A minibinder against the nitrite reductase small subunit NirD

The starting design is a 73-residue minibinder modelled with its strand paired against a strand of the target, the nitrite reductase small subunit NirD from Alteromonadales.

Starting design: GKNEPTEEDLKKIREMNKGKKVSPDSKNYIVSEKQLRKFLAKFGFTEKSSEEEILKFLVELDRLGYDIVLFFQ

Target: MNQQWNKICSTDDLVSNSGVCALIEGRQVAIFQLDQIDNNKIVATSNWDPIGQANVMYRGLLGSTKGTDYIASPLYKQRYNLDNGACIDDPLQSLKIHQVKVEQHEVFVKLAR

Co-folded model of the target and the binder:
Amino acid sequence: MNQQWNKICSTDDLVSNSGVCALIEGRQVAIFQLDQIDNNKIVATSNWDPIGQANVMYRGLLGSTKGTDYIASPLYKQRYNLDNGACIDDPLQSLKIHQVKVEQHEVFVKLAR
Amino acid sequence: GKNEPTEEDLKKIREMNKGKKVSPDSKNYIVSEKQLRKFLAKFGFTEKSSEEEILKFLVELDRLGYDIVLFFQ
């Protein structure tokens, strides 16, 4: 499967400890910035909440538990592991995680299948 | 406070959308917080509006089939 890196925005367009919504190859993507000591962590997920059945993940709340960063749905508060997408609160559900890289303050996203 | 889109809101949204649909060929872009707030202001939301009110509005639009990301094109 051929997938491409999409140049989306500057890191300045992101919101500290929060998410923004993007359209990438016709798909809604939530892009989160988690503040860290050395470099901020940037994660891209589907904006579709598979439990809440709505494109709302960018409005969710970021957090961490036992060293795992997560995004909590704004609708029902279930938490998705930001490393692999697994729902901490319902192991049968998962959030799609896309690949992200930053080069010279530009954010690139490669969509997962 | 405002909770759900009114018929006037939906008419305005349909006029803004003008039948646009998202496809794999749609241009990539990001909706900034400033753009989202400017959009919401057109429907009576202010900085005093609660996140709960805003979320209810956005969720209802999404469930009615309106992709919020298209309103800025």

Binder Y29 and V31 form backbone hydrogen bonds with target L23 and C21, with binder V22, N28, I30, D67 and V69 making contacts around this pairing. From the binder's third helix, E51, L55, V59, D62 and R63 meet a patch that includes target G52, N55, R59 and L75.

None of these binders has been made or assayed; all structures and binding effects are predictions. Each design is built from and compared with the working design, the best so far.

1. Do the swaps N28P and I30V leave the binder binding better or worse than the starting design? Result: Neither; predicted binding is about equal. In the binder's loop, proline gives up asparagine's hydrogen bonds to target N6 and the E25 backbone and simply rests against N6. On the strand, the smaller valine still reaches target C9, V20 and A22. Those hydrogen bonds seem dispensable here, but neither swap is kept.

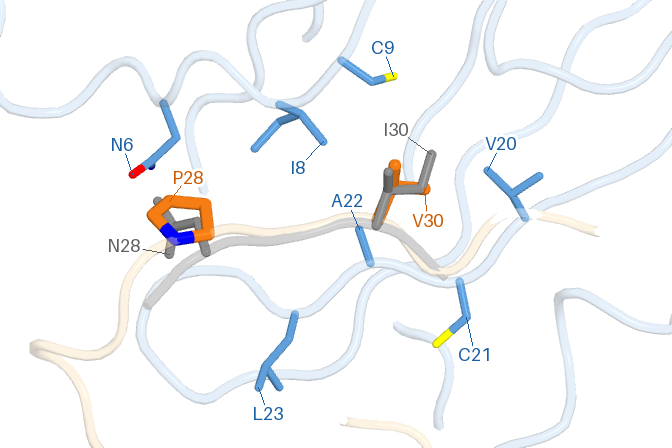
I30V and N28P near target N6, C9, V20 and A22, with old side chains gray, new ones orange and target residues blue. Dashes in these pictures mark polar contacts in a single prediction; the discussion ignores those that don't recur across predictions.

2. Do E33M and E51T leave the binder's affinity intact? Result: No, predicted affinity drops sharply. Binder E51 forms a salt bridge with target R59, which E33 in the binder's second helix also grazes. The variant cannot be placed reliably, so its contacts are unknown. Removing both negative charges near the arginine is a plausible cause.

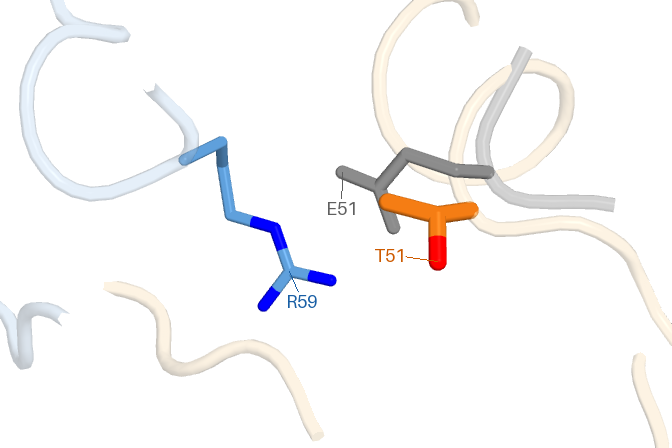
E51T and target R59, with the variant overlaid on the working design's pose.

3. Which tag fits the design with E51W and R63T: better, worse or tie? Result: Worse, by a large predicted margin. Bulky, neutral tryptophan replaces the salt-bridge partner of target R59, and threonine is probably too short to copy arginine's hydrogen bond to the target G52 backbone. No dependable binding mode emerges, and either swap could be responsible.

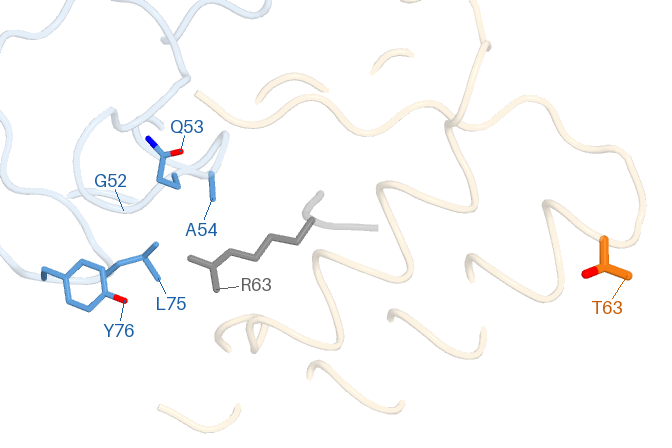
R63T superimposed on the working design's pose, near target G52, Q53 and A54.

4. The budget covers only designs that improve binding. Does P24M with L36F qualify? Result: It doesn't; predicted binding is flat. Methionine, like the loop proline before it, only skims target E25 and G26. Phenylalanine in the second helix settles against target Y58 and R59, which leucine hardly reaches, yet the fuller contact brings no evident gain. Neither swap is kept.

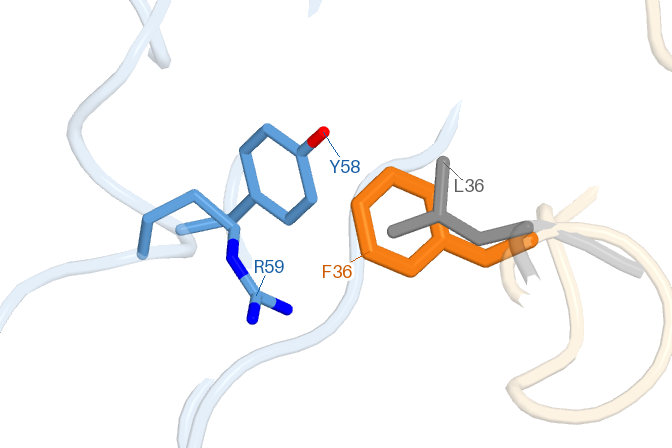
L36F beside target Y58 and R59.

5. Is binding better or worse with S23A, L55E and Q73L? Result: Much worse in the prediction, with no trustworthy placement. Binder S23 and Q73 are peripheral, whereas L55 nestles among target V56, R59, P74 and L75. Burying a carboxylate in that largely nonpolar site is the likeliest problem, although L55E is not tried alone.

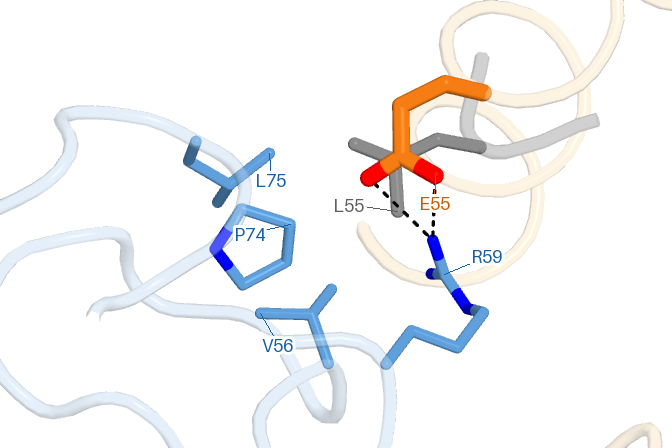
L55E among target V56, R59, P74 and L75.

6. Does affinity survive E51L and L55F? Result: No, computed affinity falls steeply, and the binder's position becomes uncertain. Leucine cannot form a salt bridge with target R59. Phenylalanine keeps binder position 55 hydrophobic but may crowd the site that leucine fills beside target V56 and L75. The two effects cannot be separated.

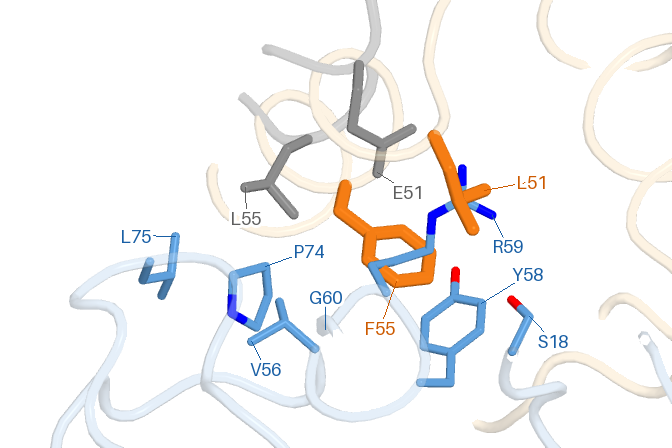
L55F and E51L overlaid on the working design's pose, with target V56, R59, P74 and L75.

7. Better, worse or tie: which describes I13S, D67Q and V69F together? Result: Worse, as modelled. Binder position 13 has no lasting target contact either way. Glutamine only brushes target Q28, where aspartate makes a hydrogen bond. Phenylalanine in the fourth helix adds target C21 and A22 to valine's contacts, while binder Y29 loses its packing against target L23. The larger ring may disturb its neighbors, though serine could also weaken the binder's own fold.

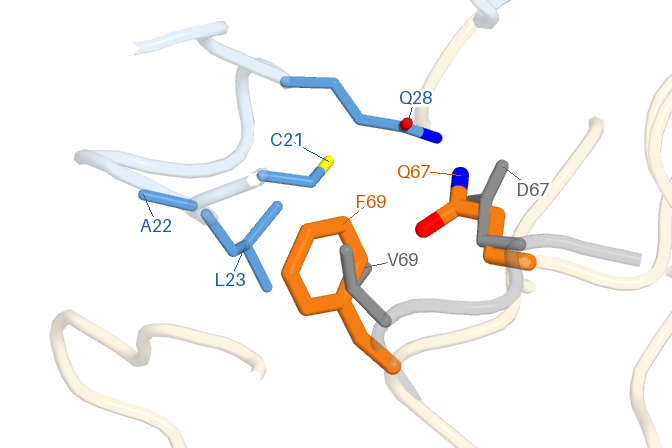
V69F and D67Q with target C21, A22, L23 and Q28.

8. If only improved binding earns funding, does the design with E33D, E51T and R63T qualify? Result: It doesn't; predicted binding goes far down. The shorter aspartate keeps a negative charge near target R59, but the threonines remove the side chains that bond to R59 and the target G52 backbone. With no credible complex to inspect, the tentative reading is that an acid at binder position 33 cannot cover those losses.

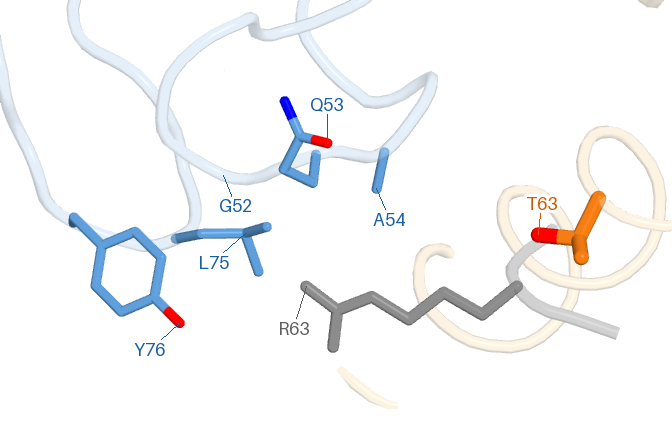
R63T placed on the working design's pose, near target G52, L75 and Y76.

9. Do E51A and D62N leave the binder holding the target more or less tightly than the working design does? Result: Far less tightly, by prediction. Alanine loses the salt bridge to target R59, and the binder shifts. Binder D62 hydrogen-bonds to target N55, but its replacement ends up loosely beside target L23 through G26. Binder I30 also trades target V20 for D13. Together, the two acids appear to hold the third helix in place.

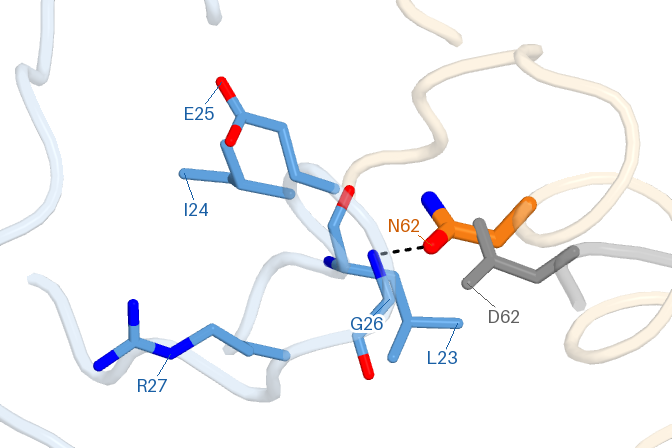
D62N near target L23, I24, E25 and G26, with the earlier binder overlaid on the variant's pose.

10. Is affinity intact after E33F, D67E and V69L? Result: No, predicted affinity drops. Phenylalanine lies against target R59, leucine exchanges target L23 for C21, and binder V59 gains contact with target A54. Glutamate, despite keeping the charge, loses aspartate's hydrogen bond to target Q28. As in design 7, a larger residue at binder position 69 accompanies loss of that bond, which may outweigh the new packing.

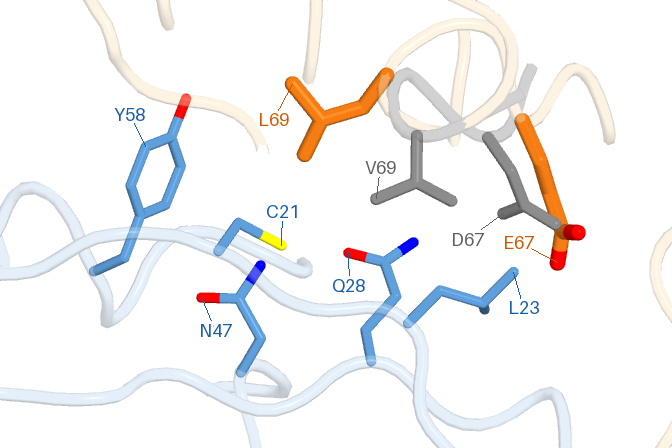
V69L and D67E with target C21, L23 and Q28.

11. How would you tag E33G, L36Y and E51D: better, worse or tie? Result: Worse, with a large predicted loss and no reliable placement. Aspartate retains the charge at binder position 51 but may fall short of target R59. In the second helix, where the original residues touch the target only lightly, glycine could loosen the structure and tyrosine adds bulk near target Y58. Any of these could contribute.

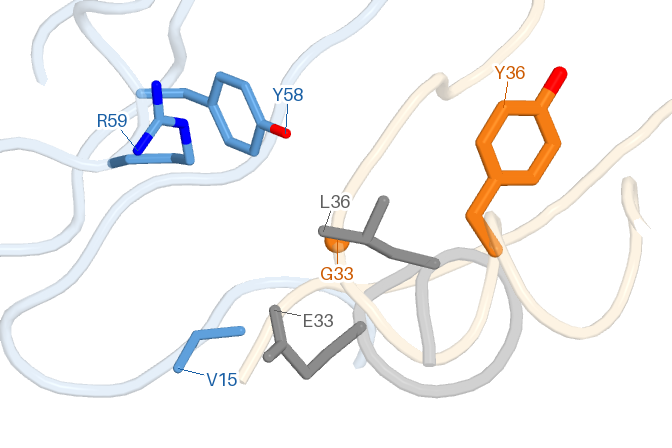
L36Y and E33G near target V15, Y58 and R59.

12. With money only for gains in binding, does N28P with D67Q qualify? Result: It qualifies; predicted binding goes up. Proline replaces asparagine's hydrogen bonds with nonpolar contact against target I8 and I24. Glutamine preserves the hydrogen bond to target Q28 without a charge, and binder I30 moves from target V20 toward D13. Proline may also stiffen the loop. Each swap has appeared in other company without a gain, so the credit belongs to the pair. This becomes the working design.

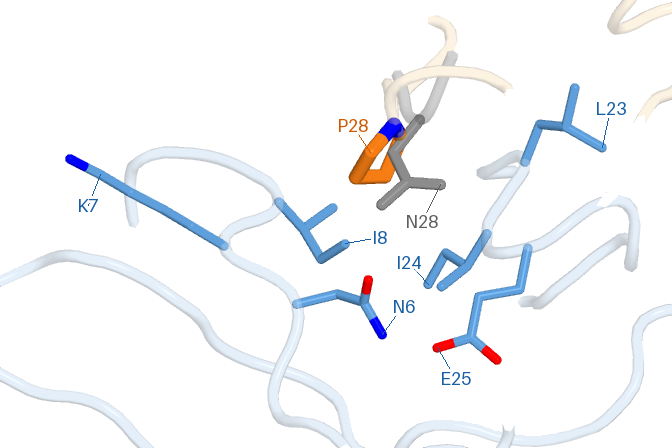
N28P beside target N6, I8, I24 and E25.

13. Do Y29F and I30V leave binding better or worse than in the new working design? Result: Much worse in the model, which finds no convincing arrangement. Binder Y29 pairs with and leans on target L23, while I30 touches target C9 and D13. The swaps remove only a hydroxyl and a methyl group. Because I30V is tolerated in design 1, suspicion falls on Y29F, but the backgrounds differ and the contacts reveal no role for the hydroxyl.

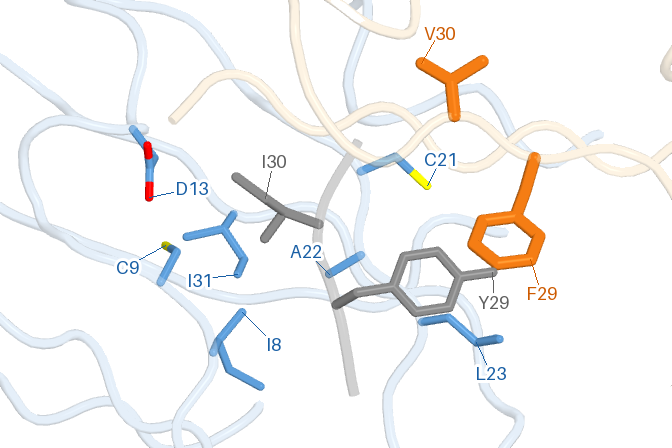
I30V and Y29F overlaid on the working design's pose, with target C9, D13 and L23.

14. Do V22P, Y29F and I30V preserve affinity? Result: No, expected affinity drops greatly, and the bound position is again unresolved. The proline replaces a loop valine that touches target L23 and G26. The two strand swaps already produce a large loss without it, so this shows only that V22P does not rescue them.

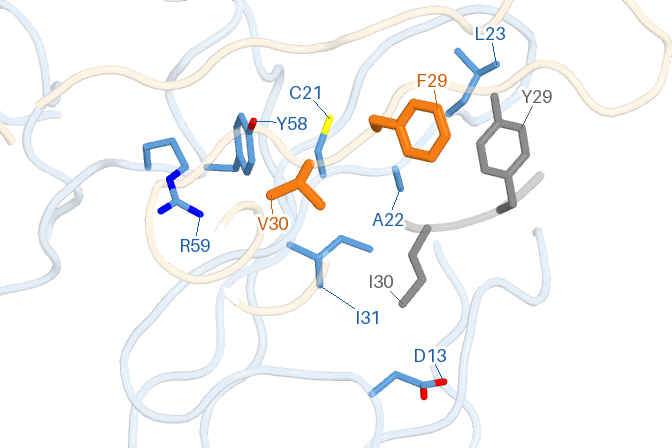
I30V and Y29F superimposed on the working design's pose, near target D13, C21, A22 and L23.

15. Is the design with V22P, P24E and S26T better, worse or a tie? Result: Better, in the prediction. In the loop before the binder's strand, P22 keeps contact with target G26 but releases L23, E24 rests against target E25, and T26 just reaches target L23. Binder V69 and L70 gain packing against target C21 and L23, respectively. Two glutamates offer no charge attraction, so a reshaped loop and closer seating of the fourth helix seem a likelier explanation. No swap is isolated, and all three join the working design.

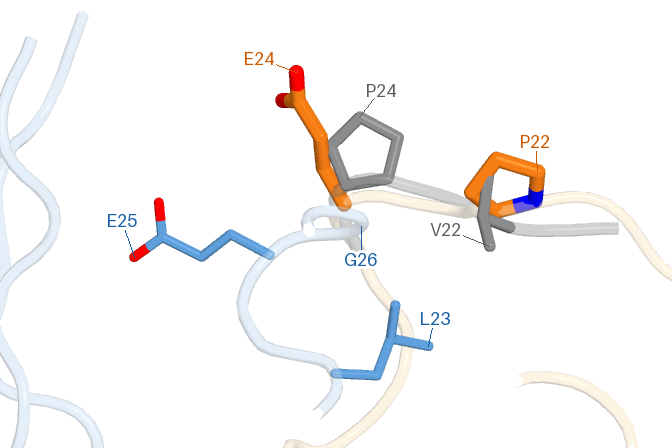
P24E and V22P with target L23, E25 and G26.

16. Does E51S with Q73Y qualify for a budget reserved for stronger binding? Result: It doesn't; predicted binding falls a long way, leaving no well-defined complex. Binder Q73, at the chain's end, only grazes target L23, whereas serine removes the salt bridge to target R59. That loss is the more probable cause, though an effect of tyrosine cannot be excluded.

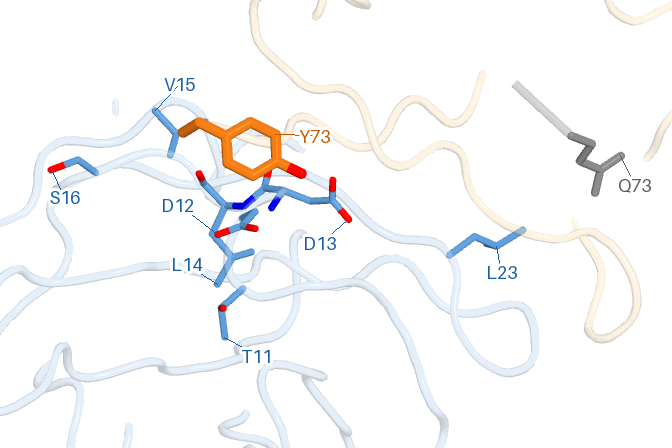
Q73Y overlaid on the working design's pose, with target D13, V15 and L23.

The best design overall is design 15, which carries V22P, P24E, S26T, N28P and D67Q. It is predicted to bind far better than the start, and its interface is modelled with confidence.

Final design: GKNEPTEEDLKKIREMNKGKKPSEDTKPYIVSEKQLRKFLAKFGFTEKSSEEEILKFLVELDRLGYQIVLFFQ

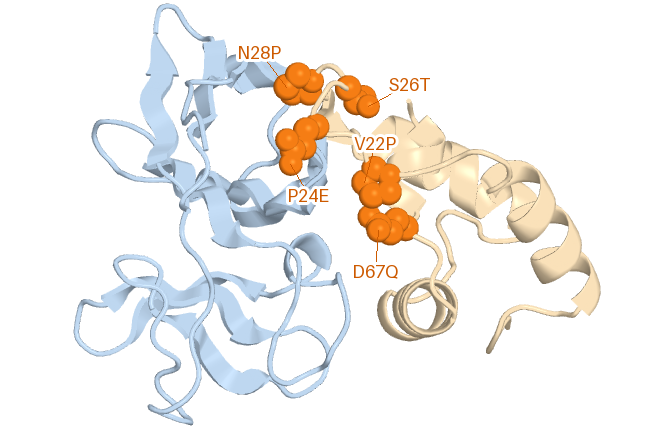
The final complex, with the target pale blue, the binder pale orange and side chains that differ from the start as orange spheres.

The predictions favor a binder that pairs its strand with target C21 and L23, keeping tyrosine at binder position 29 and isoleucine at 30. On the third helix, they favor glutamate at 51 facing target R59. Every design that changes it fares far worse, even with aspartate, although it is never changed alone. They also favor leucine at 55 for the site lined by target V56, P74 and L75, with binder D62 and R63 hydrogen-bonding to target N55 and G52. These preferences likewise rest on combined swaps.

Around that core, the predictions favor binder P28 against target I8 and I24, together with a glutamine at 67 that hydrogen-bonds to target Q28, and the binder loop combination of P22, E24 and T26. They argue against putting charge or an aromatic ring at binder position 55, enlarging V69 while losing the bond to target Q28, and trimming binder Y29 and I30 together. Extra aromatic contact from the second helix brings no predicted gain in the combinations tried.